Biochemist: One methionine on a target helix has an alanine, a leucine and a methionine of the binder gathered against it. The target is an RCK N-terminal domain-containing protein from Bacilli, and its partner is a 79-residue minibinder.

Target: MANSHQQQSFAVLGLGKFGMALPMALLQADQDVFLVIDSNEEVVNDVAHLVTHAVIADATDEDELRDLDIGSFDHVFVTMGENVEGSIITTMLAKKIGAPDVTTRANN

Starting binder: MNILEAEVNIVAPNPDNPDQDILLRATLYMDEDTHEVEVEVLKQPKVPPPDFVYRLPGGRYIAMTEGGPILVEFDDVNQ

The predicted pose of the binder on its target:
Amino acid sequence: MANSHQQQSFAVLGLGKFGMALPMALLQADQDVFLVIDSNEEVVNDVAHLVTHAVIADATDEDELRDLDIGSFDHVFVTMGENVEGSIITTMLAKKIGAPDVTTRANN
Amino acid sequence: MNILEAEVNIVAPNPDNPDQDILLRATLYMDEDTHEVEVEVLKQPKVPPPDFVYRLPGGRYIAMTEGGPILVEFDDVNQ
Repeated sequence: MANSHQQQSFAVLGLGKFGMALPMALLQADQDVFLVIDSNEEVVNDVAHLVTHAVIADATDEDELRDLDIGSFDHVFVTMGENVEGSIITTMLAKKIGAPDVTTRANN
Repeated sequence: MNILEAEVNIVAPNPDNPDQDILLRATLYMDEDTHEVEVEVLKQPKVPPPDFVYRLPGGRYIAMTEGGPILVEFDDVNQ
């Protein structure tokens, strides 16, 4: 049914400047991107055909992240572009909720 | 005062060569009320590759390029 070869779950919180490049890279690695969230509806619509769930949500809202079960994903990647404070908040919330591996991008 | 502490990966510009990124392991400390943040870097690669690499299980990697992240299969990343 599903690939038995080392499949892991990924969530991408904010697409930032990378757009679809990160989901595409994960798909090429035979890793399904299970969840993408972004606050911009057009961004979500653009990626919706590539991922299991594409959701319009505020990644800095703890209740929304808990509702999406962010802590259940093996890897969480946070890239919210120019929103540095939002990126840090989202990163901390993902760890607080229980995500085991969180990666964020910093411009400095 | 309530301080959150989290150990995370950070992709950041290499201070010695800003044209490339490096992967850092760091502890973040955030005041929940003010959102003030401190960073304590735990690891910094000594010989970074030309592009940032995020390691996946099974010897696969995600490299950060000019066009964004791409998949790289094993052994191109020598420490």

What else forms the interface?

Structural biologist: Besides that cluster on target M92, binder N9 and V11 pair backbone to backbone with target V102, T104 and A106. Binder D21 and E32 form salt bridges with target R105 and K96, respectively. All structures and binding effects here are computed, not measured.

Biochemist: How does L24→M/R55→Q in the binder alter the interaction?

Structural biologist: Neither original residue keeps contact with the target. The predicted interaction is enhanced, and this mutant becomes the parent sequence. The replacements make no lasting contact either, and binder L56 leaves target F10, so the contacts don't explain the gain.

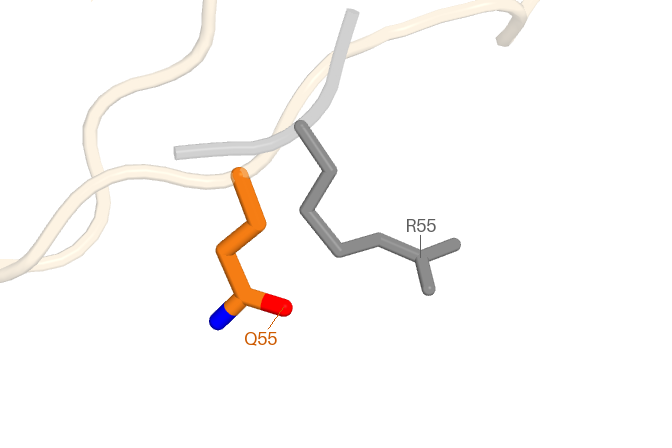
R55→Q, with the old side chain gray and the new orange; target residues, otherwise blue, are too distant to appear. Each close-up shows one of several predicted models, with close polar atoms joined by dashes; the text counts only contacts that most of the models share.

Biochemist: Is V39→E/P45→K/Y54→I/G67→Q harmful or helpful?

Structural biologist: In the parent sequence, Y54 packs against and hydrogen-bonds to target H75, G67 grazes target A21, and the others have no stable contact. Helpful, by prediction, so all four are kept. None of the replacements holds a contact, though binder L56 regains target F10. Binder E7 loses its hydrogen bond to target K95, but binder R25 also parts from that lysine, possibly easing repulsion.

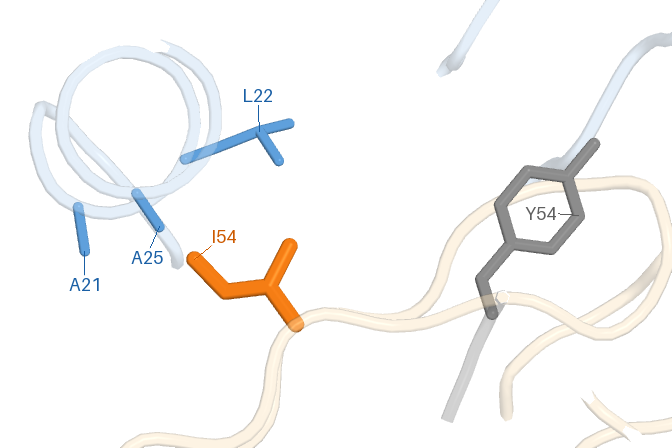
Y54→I near target A21, L22 and A25, with the old binder overlaid on the new pose.

Biochemist: A6→G/V11→K/P69→D: good or bad for binding?

Structural biologist: A6 rests against target M92 and K95, V11 pairs with the target strand and touches its R105, and P69 has no steady partner. Bad: predicted binding drops sharply, and the parent sequence stays. No reliable pose emerges. Glycine may loosen the strand, and lysine may repel R105.

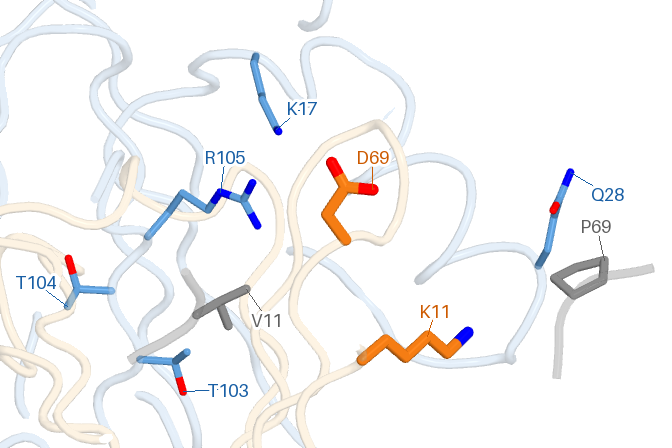
V11→K/P69→D overlaid on the earlier pose, with target K17, Q28, T103, T104 and R105.

Biochemist: Does E7→H/F52→L leave affinity intact?

Structural biologist: E7 only brushes target K95, and F52 has no consistent contact. No, predicted affinity falls steeply, so neither is kept. H7 makes a backbone hydrogen bond to K95, L52 meets target F77, and binder P69 reaches target A25. These added contacts leave the loss unexplained.

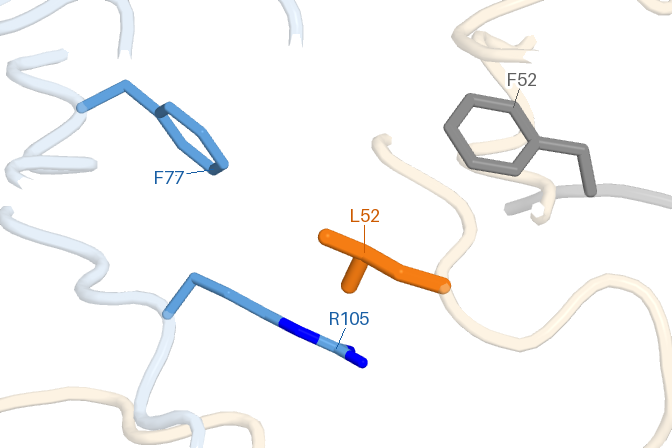
F52→L near target F77 and R105, with the old binder overlaid on the new pose.

Biochemist: Does binding survive N9→L/V11→P?

Structural biologist: Both original residues pair with the target's backbone, between V102 and A106. No, modelled binding weakens greatly, and the mutant is dropped. Its placement is uncertain. Proline lacks the amide hydrogen used in strand pairing, a likely cause, though leucine may contribute.

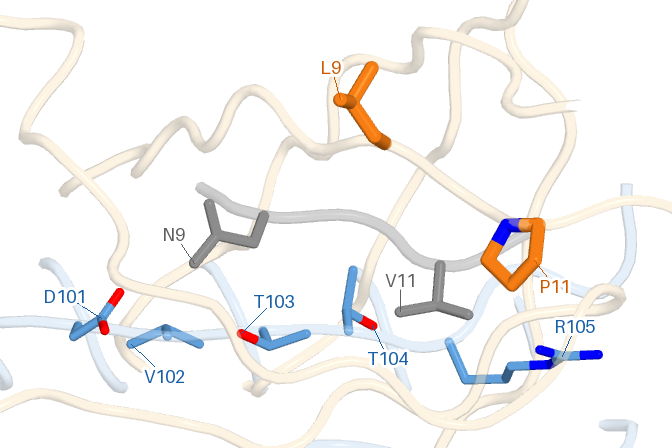
N9→L/V11→P overlaid on the earlier pose, beside target D101 through R105.

Biochemist: What does A12→I/R60→E do to the interaction?

Structural biologist: A12 touches target A106, while R60 has no stable contact by now. The predicted interaction is enhanced, giving a new parent sequence. I12 still touches A106, but the pose shifts: binder P50 makes a backbone hydrogen bond to target R105, binder D51 and F52 meet target A25 and L22, respectively, and binder L56 leaves target F10. The new seating may explain the gain, but neither substitution can be credited alone.

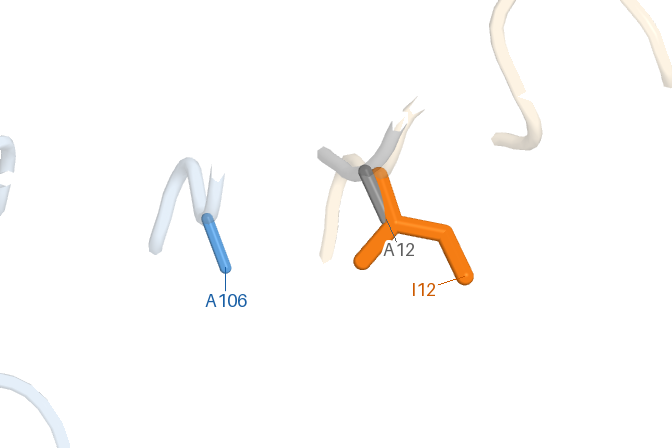
A12→I beside target A106.

Biochemist: Does P49→K help or harm the complex?

Structural biologist: This loop proline has no regular target partner. The prediction is roughly neutral, so the parent sequence stands. Lysine finds no partner either, which may be why, although binder H35 and F52 add packing on target E85 and A29.

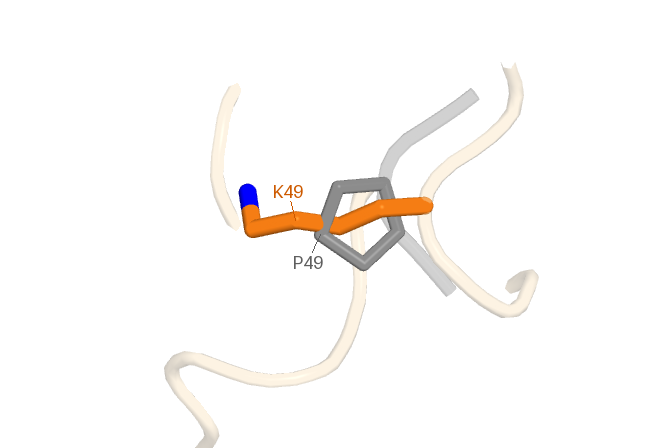
P49→K, with no target residue near enough to show.

Biochemist: Is A6→I/E32→L/V53→K a good idea or a bad one?

Structural biologist: A6 sits against target M92 and K95, E32 bridges to target K96, and V53 skims target F77 and T103. Bad: expected binding drops heavily, and the mutant is discarded. It has no dependable pose. Crowding at position 6, a lost salt bridge or a charge beside F77 could each be responsible.

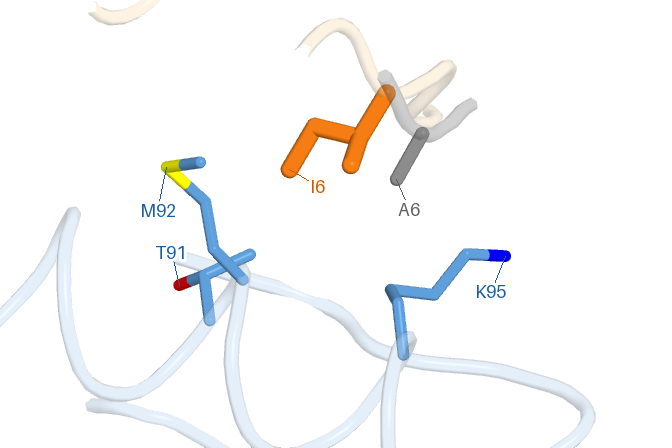
A6→I beside target T91, M92 and K95.

Biochemist: Is affinity unchanged by N2→R?

Structural biologist: N2 lies in a loop without lasting target contact. No, predicted affinity actually increases, and R2 is carried forward. The arginine makes no steady contact, while binder F52 gains target A29. That contact also appeared with the neutral P49→K, so the cause is unclear.

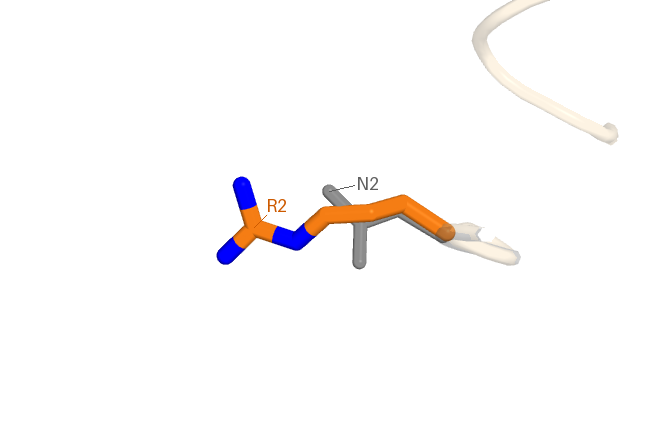
N2→R, with no target residue within drawing range.

Biochemist: Does binding come through N14→D/P50→A intact?

Structural biologist: N14 has no steady partner, and P50 hydrogen-bonds through its backbone to target R105. Yes, computed binding holds about level, and the parent sequence stays. A50 preserves that bond, which presumably needs no proline ring. Binder H35 gains packing on target E85, while binder L28 loses target I88.

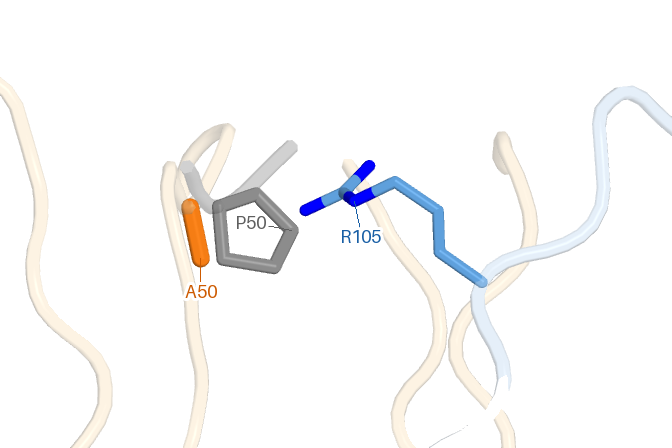
P50→A beside target R105.

Biochemist: How does E5→M/D21→N/F52→Y change the interaction?

Structural biologist: E5 grazes target M92, D21 bridges to target R105, and F52 nestles among target L22, A25, L26, A29 and F77. The predicted interaction is greatly diminished, so none is kept. M5 still grazes M92, N21 loses the bridge, and Y52 retains only L22 and F77. The pose shifts, and binder D51 now bridges to R105. A hydroxyl probably suits that oily patch poorly, but losing D21 may matter too.

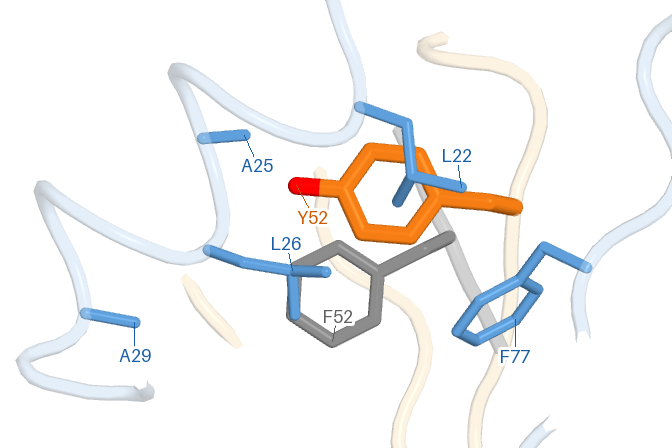
F52→Y among target L22, A25, L26, A29 and F77.

Biochemist: Is P49→K/Q55→R/E66→K harmful or helpful?

Structural biologist: Of these, only Q55 holds a contact, a backbone hydrogen bond to target D101. Helpful in the prediction, and this becomes the parent sequence. R55 keeps the bond, K49 brushes target R105, and K66 has no stable partner. Positive charge near D101 is tempting as an explanation, but an earlier mutant improved while losing R55, so any such benefit would depend on context.

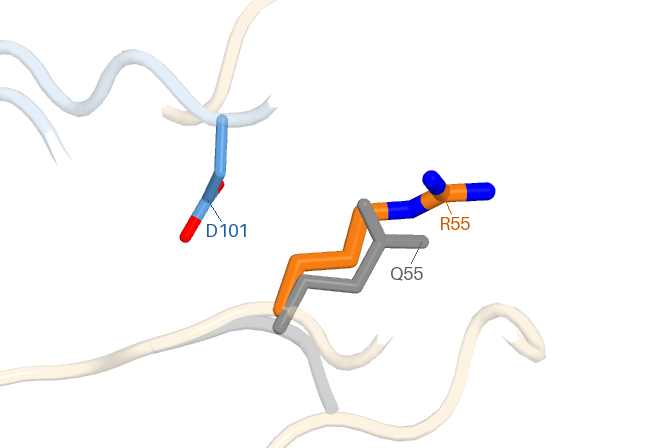
Q55→R beside target D101.

Biochemist: A6→W/F52→L: good or bad for binding?

Structural biologist: A6 lies against target M92 and K95, and F52 occupies the hydrophobic patch. Bad: modelled binding falls a long way, and both are rejected. W6 keeps the same partners, but binder L4 loses target M92 and K96, perhaps displaced by the bulky ring. L52 no longer reaches target A25 or A29. Both mutants carrying L52 fare poorly, though neither isolates it.

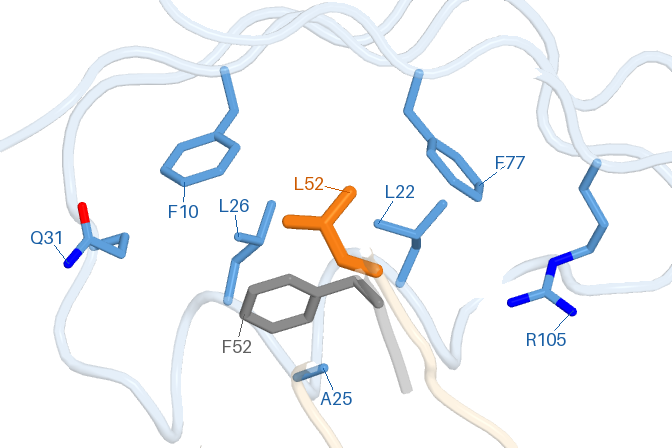
F52→L with target residues including L22, A25, L26 and F77.

Biochemist: Does N9→F/L28→P/E32→R leave affinity intact?

Structural biologist: Besides its strand pairing, N9 hydrogen-bonds to target D101 and T103. L28 touches target M92, and E32 pairs with target K96. No, predicted affinity plunges, and the parent sequence remains. No trustworthy pose results. Phenylalanine cannot supply asparagine's side-chain bonds, proline may break a strand, and arginine may repel K96.

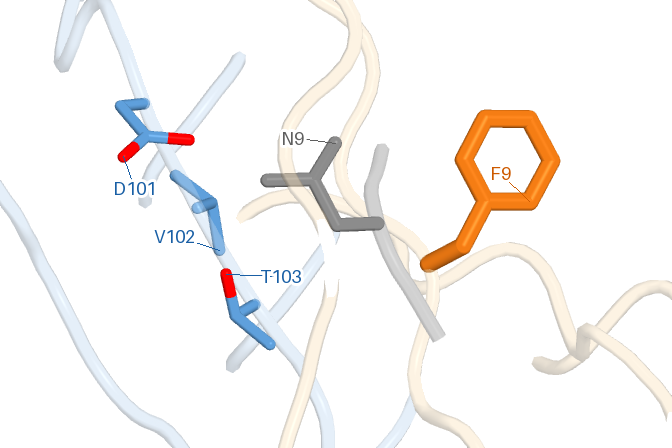
N9→F overlaid on the earlier pose, beside target D101, V102 and T103.

Biochemist: Does binding survive K49→E?

Structural biologist: K49 only just reaches target R105. Yes, predicted binding is about the same, and the parent sequence keeps K49. Glutamate brushes R105 just as lightly. Proline, lysine and glutamate all seem tolerated, probably because this position is peripheral.

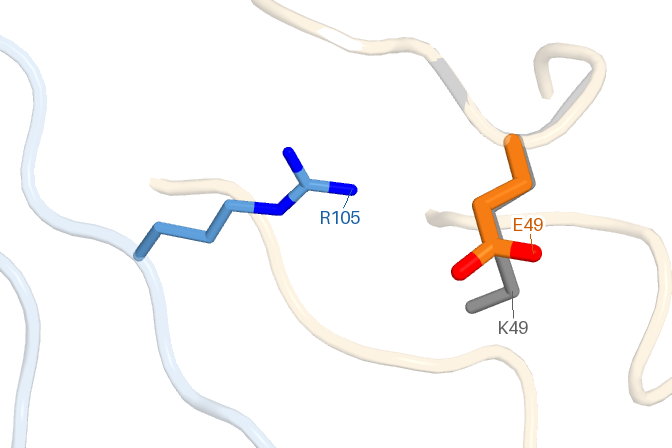
K49→E near target R105.

Biochemist: How does P50→W/I54→Y affect the interaction?

Structural biologist: P50 has both packing and a backbone bond with target R105, and I54 rests on target F10 and H75. The computed interaction is much diminished, so the mutant is set aside. W50 keeps the bond but loses the packing. Y54 trades H75 for target L26, Q31 and F77, while binder H35 loses its hydrogen bond to target E85. The larger side chains may disturb the overall fit.

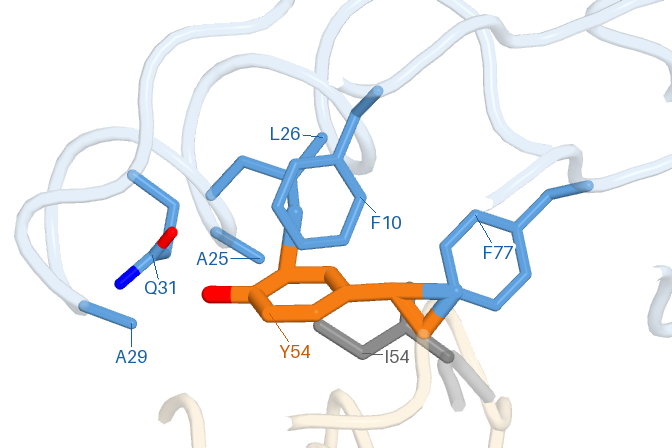
I54→Y near target F10, L26, Q31 and F77, with the old binder overlaid on the new pose.

Biochemist: Does L4→E/I54→F/R55→P/L71→I help or harm?

Structural biologist: L4 touches target M92 and K96, I54 touches target F10 and H75, R55 bonds to target D101, and L71 has no steady contact. It is predicted to harm considerably, and nothing is kept. E4 gives up M92 and bridges to K96, while binder E32 loses its own bridge. F54 leaves H75 and spreads onto target L26, A29, Q31 and F77. P55 meets H75 and F77 but loses the D101 bond. The new packing apparently fails to repay those losses.

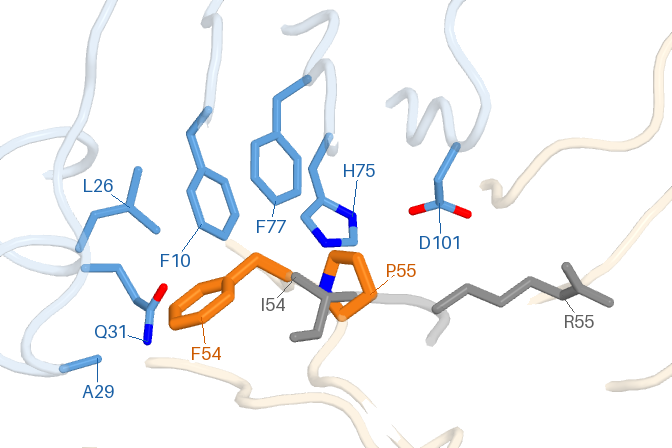
I54→F/R55→P with target residues including F10, L26, H75, F77 and D101.

Biochemist: N9→D/I54→E/M64→F: good idea or bad?

Structural biologist: N9 bonds to target D101 and T103, I54 lies on target F10 and H75, and M64 skims target A29. Bad: predicted binding drops severely, leaving the parent sequence in place. The mutant cannot be placed with confidence. Aspartate may repel D101, and glutamate probably fits poorly against F10.

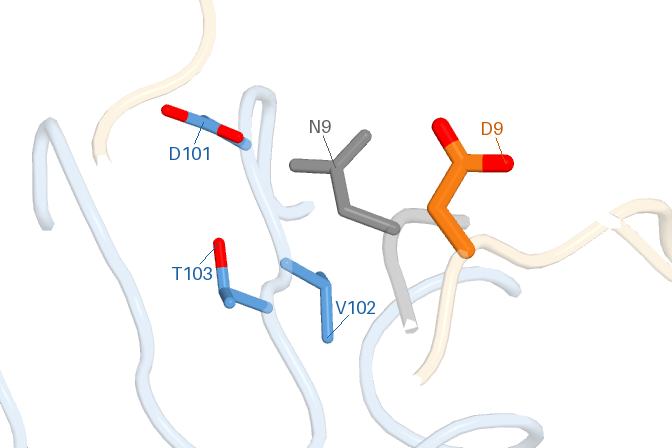
N9→D beside target D101, V102 and T103.

Biochemist: Which design is best overall?

Structural biologist: The one carrying N2→R/A12→I/L24→M/V39→E/P45→K/P49→K/Y54→I/R60→E/E66→K/G67→Q, with position 55 back at arginine. It is predicted to bind far better than the start, with a confidently modelled interface.

Its sequence: MRILEAEVNIVIPNPDNPDQDILMRATLYMDEDTHEVEEEVLKQKKVPKPDFVIRLPGGEYIAMTKQGPILVEFDDVNQ

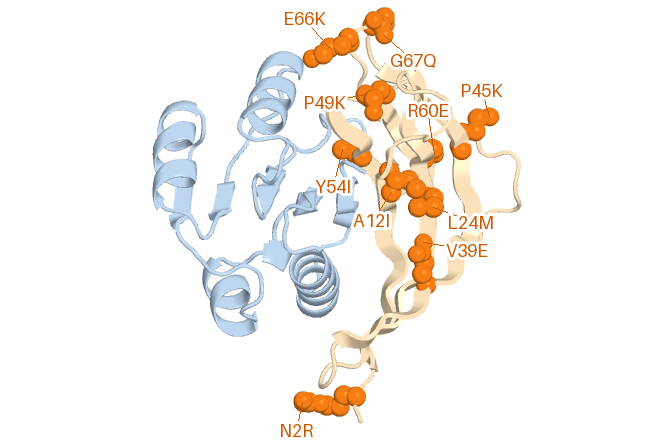
The final complex, with the target pale blue, the binder pale orange and side chains differing from the start as orange spheres.

Biochemist: So what does this target want from a binder?

Structural biologist: The predictions favor a strand paired with target V102 through A106, using binder V11 and a neutral hydrogen-bonding N9. Against the target helix bearing M92, they favor a small A6 amid hydrophobic L4, V8, L28, M30 and V37 on the binder. Acidic binder residues 21 and 32 meet target R105 and K96, and binder H35 bonds to target E85. Phenylalanine at binder 52 covers the target's patch around L22, L26 and F77, with isoleucine at 54 against target F10 and H75.

They disfavor mutants with proline in contacting strands, glycine or bulk at 6, loss of N9 or either acid, leucine or tyrosine at 52, and aromatic or acidic residues at 54. Those substitutions all come in combination with others, so each individual warning remains an inference.